Scientist: The target is a leucine-rich repeat-containing N-terminal plant-type domain-containing protein from Brassicaceae.

Its sequence is: MSSPQLSKLDFSYNDFSGHIFQGLGRCLRLSVLRAGFNNLSGEIPSDIYNLSKLEQLFLPANQLTGKIDNNITRLKKLTSLELYFNHLEGEIPMDIGKLSSLQLHINNLTGLRALAF

The starting minibinder is: MLKRIRVYLFIELEDGEKLKVLVYNELRESSDGIKREVMTRALEEIVKKSGGREVVEARIIKVEEDN

Predicted structure:
């Protein structure tokens, strides 16, 4: 597949299952990725962290597992990270504060509770 | 057995053109294979309809299975 010149991709509110399509990391112009309210499983694929222009990652209400990878901090333009209603575990990465404009919507994470103000 | 899968796409291009596209597929049912194939073909169609223009937004509106 050639490198698509795509800025925003939304496939939320469908019945997609299985792992998030790893080829999405090749869509280097992507600023918005929305795939919430599906049945996606597995961990957030590592090639998502190549999307350096990404401003919004919207993945709530899936069956995602694992931890938020510290490589999330590579997404320097990220302003919205929504991961609620999944099965994510562990702590929020220590360096997430480097994403100074980030609005974070995550539940059921030990790290999120540890950030109680 | 073959499944008839309809994928409804919305595509907005850099010149303001907005397309509603129906992608019709006949795919063999497998555990997780058909959904990956649906995404792959949707992305291919988005590239095809773009005609080399930048795609500002693409949405997969819904995916329907015919009997």
């Amino acid at each position: 597949m050639s490198s698509p010149q795509l800025s925003k991709l939304d496939f939320s509110y469908n019945d997609f299952s299985g792992h998030i399509f790893q080829g999405l990391g090749r869509c280097l112009r992507l600023s918005v990725l929305r795939a919430g309210f599906n049945n996606l499983s597995g961990e957030i694929p590592s090639d998502i962290y190549n999307l350096s222009k990404l401003e919004q990652l919207f993945l709530p209400a899936n069956q995602l597992t694992g931890k938020i990878d510290n490589n999330i901090t590579r997404l320097k333009k990220l302003t919205s990270l929504e991961l609620y209603f999944n099965h994510l575990e562990g702590e929020i990465p220590m360096d997430i504060g480097k994403l100074s404009s980030l609005q974070l919507h995550i539940n059921n994470l030990t790290g999120l509770r540890a950030l109680a103000f | 057995m073959l499944k008839r899968i309809r994928v409804y796409l919305f595509i907005e291009l850099e010149d303001g053109e907005k397309l509603k596209v129906l992608v019709y597929n006949e795919l063999r049912e497998s555990s997780d294979g058909i959904k990956r194939e649906v995404m792959t073909r949707a992305l291919e169609e988005i590239v095809k309809k773009s005609g080399g223009r930048e795609v500002v937004e693409a949405r997969i509106i819904k995916v329907e299975e015919d009997n």

All structures and outcomes here are a model's predictions, plausible but never measured.

The first mutant is I61V, in the binder's third strand, where I61 only grazes target N14. Is binding lost?

Colleague: No, it's predicted to be preserved. Valine also just brushes N14, so the missing methyl group probably matters little. The parent sequence stays unless a mutant improves on it.

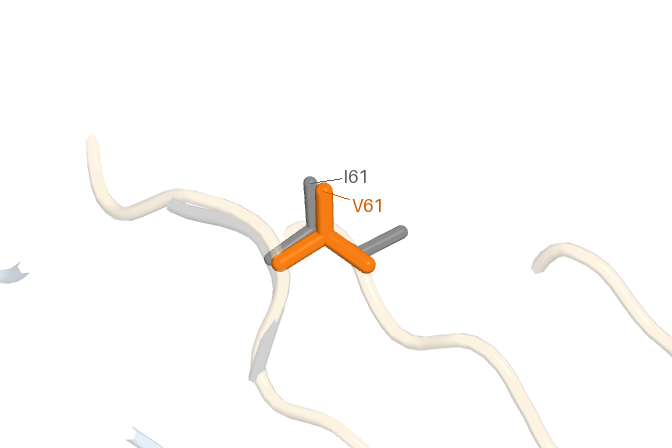
I61V, with the old side chain gray and the new one orange; target residues, blue in close-ups, are too distant to appear. These views use one predicted model apiece and draw its polar contacts as dashes; some don't hold up in repeat predictions, and the text doesn't count them.

Scientist: Binder A58, on the same strand, makes backbone hydrogen bonds with target K8 and D10. Does A58Y strengthen, weaken or preserve binding?

Colleague: It weakens it greatly, by this estimate. No reliable bound arrangement emerges. The ring probably cannot fit where the binder and target strands pair.

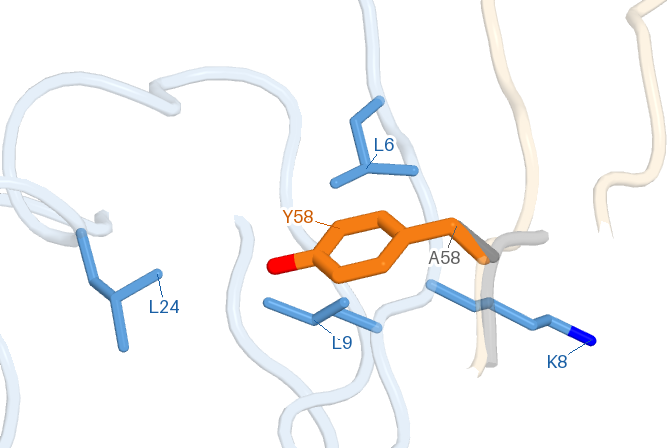
A58Y laid onto the parent's pose, with target L6, K8, L9 and L24.

Scientist: L43, in the binder's first helix, rests against target M1 and F21. Would L43A be a step backward?

Colleague: Yes, predicted binding worsens sharply, and the binder has no convincing placement. Alanine is probably too short to cover this hydrophobic patch.

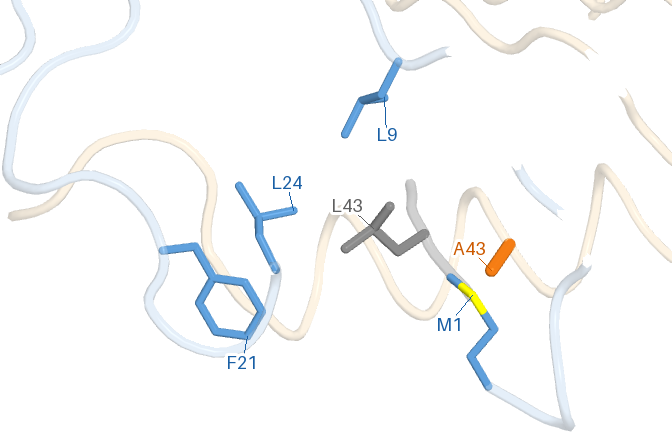
L43A, with target M1, L9, F21 and L24.

Scientist: Binder V55 pairs its backbone with target Q5 and S7 and touches L6. Is V55I tolerated without loss of affinity?

Colleague: No, modelled affinity falls. Isoleucine keeps the same contacts, so they don't explain the loss.

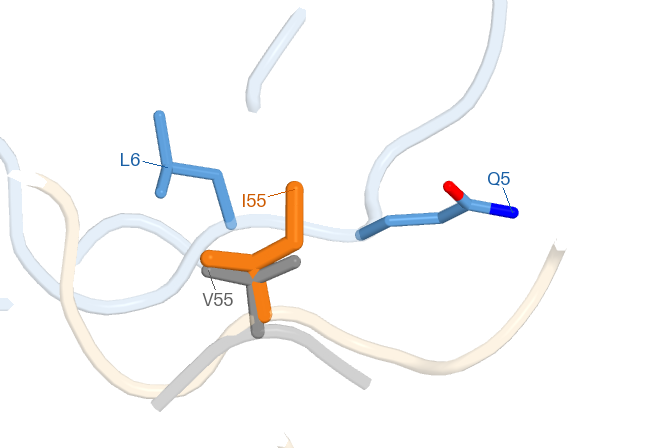
V55I beside target Q5 and L6.

Scientist: Back at binder I61, which skims target N14, does I61L reduce the hold on the target?

Colleague: No, the predicted hold is about the same. Leucine hardly reaches N14 either, which suggests that this position contributes little directly.

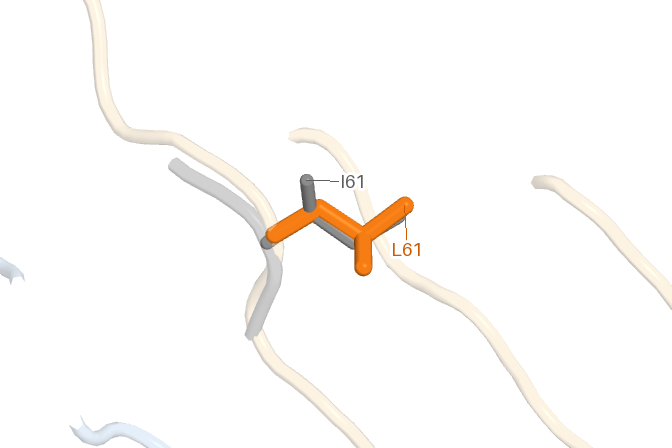
I61L, with no target residue near enough to draw.

Scientist: L43N puts an amide where binder L43 meets target M1 and F21. Is binding lost?

Colleague: Yes, predicted binding declines steeply, with no dependable complex. Asparagine is near leucine in size but polar, and likely a poor partner for methionine and phenylalanine.

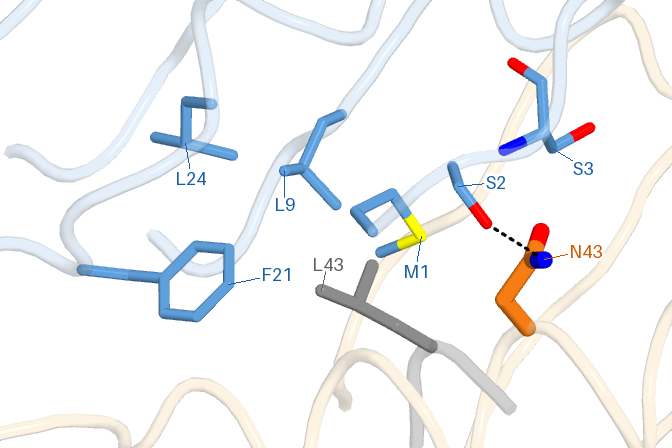
L43N, with target M1, S2, S3, L9, F21 and L24.

Scientist: K35, on the binder's helix, lies against target F16. What is your best estimate for K35Y?

Colleague: It strengthens binding, by this estimate. Tyrosine keeps F16 and adds target F11, H19, I20, F21 and L40. Its ring probably suits this largely hydrophobic pocket better than a charged lysine. Nearby contacts shift: binder K62 gains a backbone hydrogen bond to target N14, while binder M39 and V63 leave F16. K35Y joins the parent sequence.

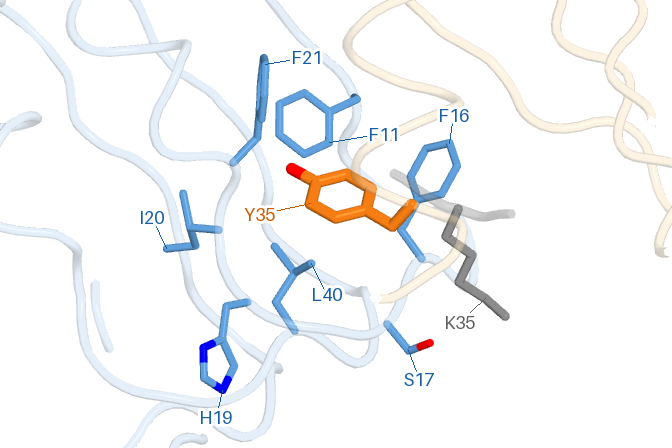
K35Y among target F11, F16, S17, H19, I20, F21 and L40.

Scientist: Binder I60 now touches target L9, and its backbone bonds to D10 and N14. Would I60R be a step backward?

Colleague: Yes, computed binding is far worse. Arginine reaches target F11, N14 and F16, but the backbone pairing with D10 goes, as does binder K62's salt bridge to target D15. A long, charged side chain seems to unsettle this end of the strand.

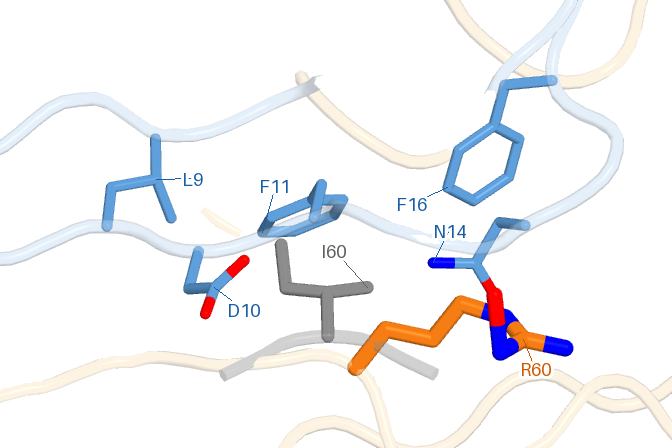
I60R, with target L9, D10, F11, N14 and F16.

Scientist: Binder A58 still pairs with target K8 and D10. With Y35 in the parent sequence, is A58Y tolerated?

Colleague: No, expected affinity drops heavily, and again no credible complex emerges. The improved helix contact apparently cannot offset crowding at the strand.

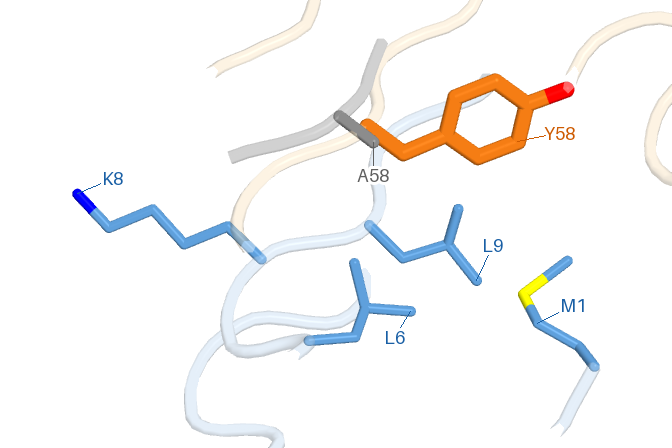
A58Y, with target M1, L6, K8 and L9.

Scientist: A58K puts a flexible side chain at that same site by target K8 and D10. Does it loosen the binder's hold?

Colleague: Yes, the predicted hold is much reduced, and the binder's placement becomes uncertain. Even a flexible chain seems too large, and burying its charge may add to the cost.

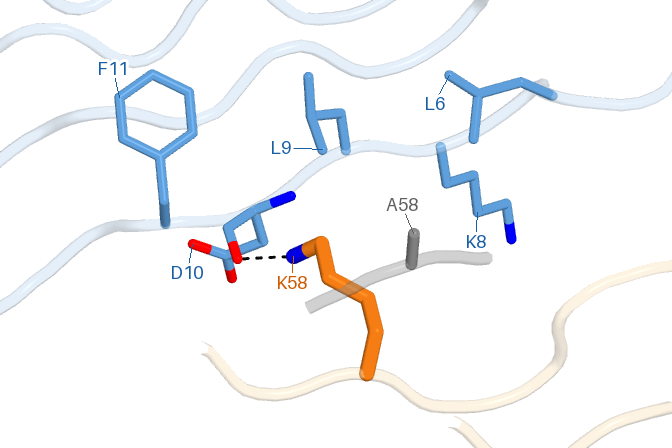
A58K, with target L6, K8, L9, D10 and F11.

Scientist: Binder K62 touches target N14, D15 and F16, with a backbone hydrogen bond to N14 and a salt bridge to D15. Is binding lost with K62Y?

Colleague: No, modelled binding is about level. Tyrosine keeps all of that except the salt bridge, and binder Y35 gains a hydrogen bond to the backbone of target F21. The bridge may be dispensable, or its loss offset. The parent sequence keeps lysine.

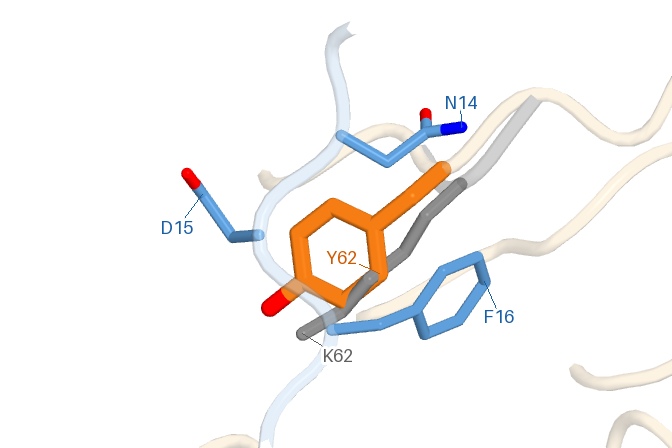
K62Y beside target N14, D15 and F16.

Scientist: How do you expect A58D to affect binding, given that alanine's backbone bonds to target K8 and D10?

Colleague: It weakens it severely, by this estimate. Aspartate bonds to the backbone of target L9 and D10, but binder positions 56 and 58 lose their own backbone pairing. The carboxylate appears to compete with that pairing, and a new salt bridge from binder E57 to target K8 does not compensate.

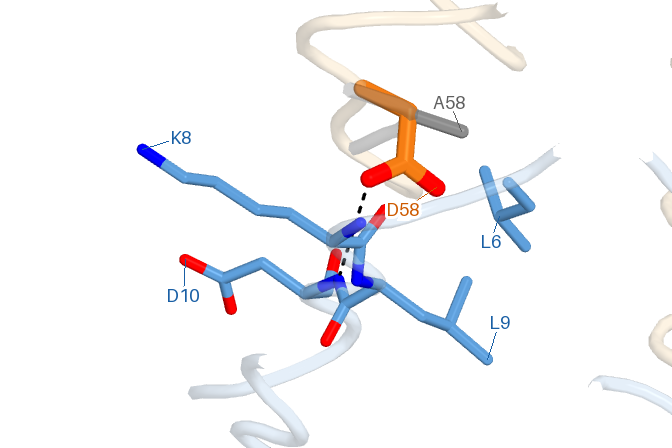
A58D, with target L6, K8, L9 and D10.

Scientist: Binder E57 leans on target K8. Would E57D be a step backward?

Colleague: Yes, predicted binding worsens. Aspartate still touches K8, but binder K62 loses its backbone bond to target N14 as other contacts rearrange. The shorter side chain may favor a strand less, though the contacts give no clear cause.

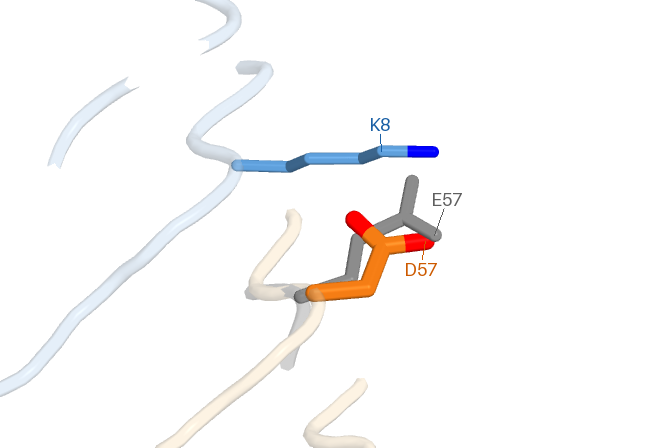
E57D beside target K8.

Scientist: Is the uncharged A58Q tolerated where the binder's alanine pairs with target K8 and D10?

Colleague: No, much of the predicted affinity is lost. Glutamine touches target L6 and L9, but backbone bonds from binder V55 to target S7 and binder V56 to target K8 disappear. So does binder E54's salt bridge with target R29. Size, more than charge, looks like the shared problem at position 58.

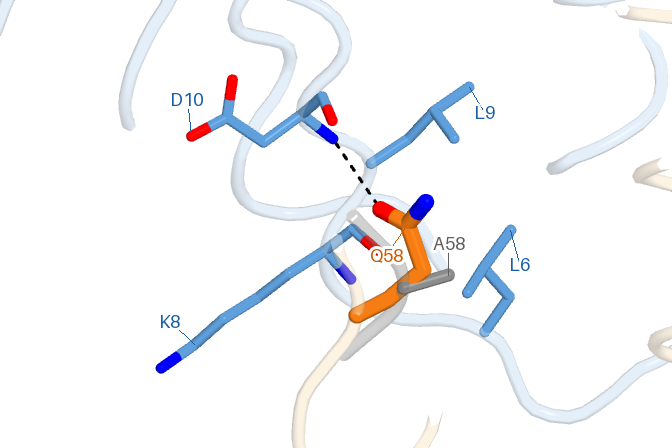
A58Q, with target L6, K8, L9 and D10.

Scientist: Binder I60 contacts target L9 and bonds through its backbone to D10 and N14. Does I60T reduce the hold?

Colleague: No, the computed hold is essentially unaffected. Threonine keeps both backbone bonds, touches target F11 and adds a hydrogen bond to N14. Like isoleucine, it branches at the beta carbon, which probably supports the strand. The parent sequence retains isoleucine.

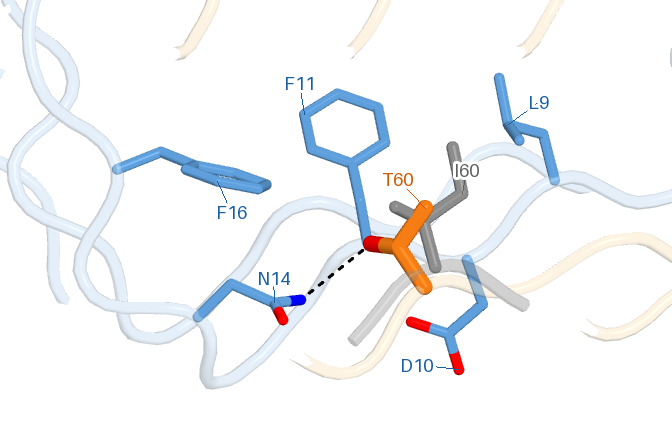
I60T, with target L9, D10, F11, N14 and F16.

Scientist: Binder L43 sits against target F21 in this parent. Is binding lost with L43V?

Colleague: Yes, modelled binding declines sharply. Valine makes only glancing contact with target M1 and F21. Together with alanine and asparagine, it suggests that this site needs both reach and hydrophobicity.

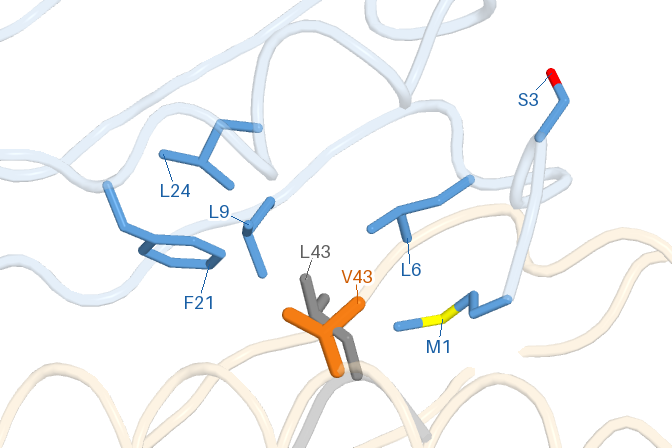
L43V, with target M1, S3, L6, L9, F21 and L24.

Scientist: I11, in the binder's first strand, has no lasting contact with the target. Does I11L strengthen, weaken or preserve binding?

Colleague: It strengthens it greatly, by this estimate. Leucine makes no stable target contact either. However, binder I34 now meets target F16, binder A58 meets target L6, and binder Y35 bonds to target F21's backbone. Binder V38 leaves F16, and binder K62 loses its salt bridge. Repacking within the binder may seat the helix and strand better, though the cause is uncertain. I11L joins the parent sequence.

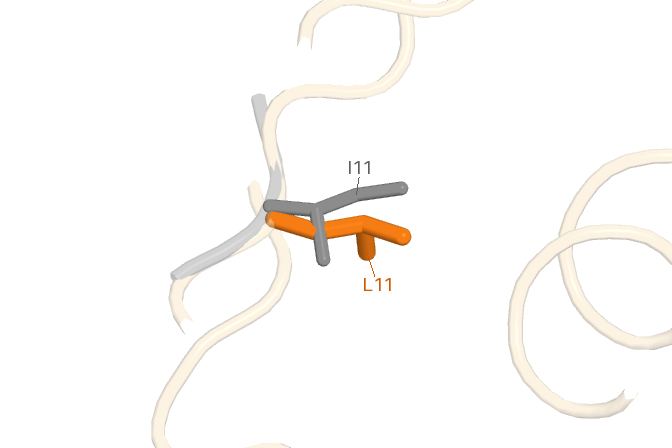
I11L, with no target residue close enough to show.

Scientist: Binder I60 now nestles against target F11 and F16, with backbone bonds to D10 and N14. Would I60Q be a step backward?

Colleague: Yes, a large one in the prediction. Glutamine keeps those bonds and F11 but loses F16. Since threonine is tolerated in the earlier parent and arginine is not, a compact, beta-branched shape probably matters more than hydrophobicity alone.

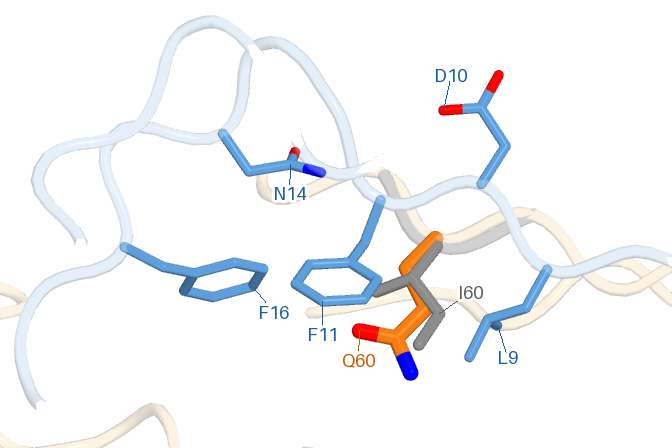
I60Q, with target L9, D10, F11, N14 and F16.

Scientist: Which design comes out best overall?

Colleague: The one carrying K35Y and I11L. It is predicted to bind far better than the starting design, with a confidently modelled interface.

Its sequence is: MLKRIRVYLFLELEDGEKLKVLVYNELRESSDGIYREVMTRALEEIVKKSGGREVVEARIIKVEEDN

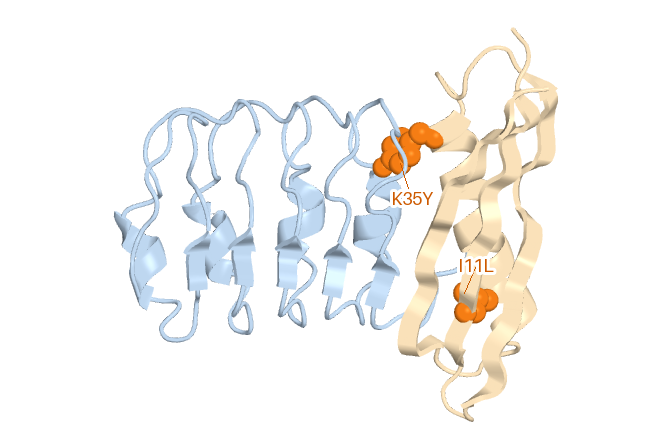
The final complex, with the target pale blue, the binder pale orange, and the K35Y and I11L side chains as orange spheres.

Scientist: What does this target want from a binder?

Colleague: The predictions favor a binder strand, from position 55 to 60, whose backbone pairs with target Q5, S7, K8 and D10. They prefer small alanine at 58, a beta-branched isoleucine or threonine at 60, valine over isoleucine at 55, and glutamate over aspartate at 57. Binder positions 61 and 62 accept the changes tried.

They also favor a helix covering target F11, F16 and F21, with tyrosine at binder position 35 and leucine's hydrophobic reach at 43. Away from the interface, leucine is preferred at binder position 11. The changes to avoid most, by these predictions, are larger side chains at 58, long polar ones at 60, and shorter or polar ones at 43.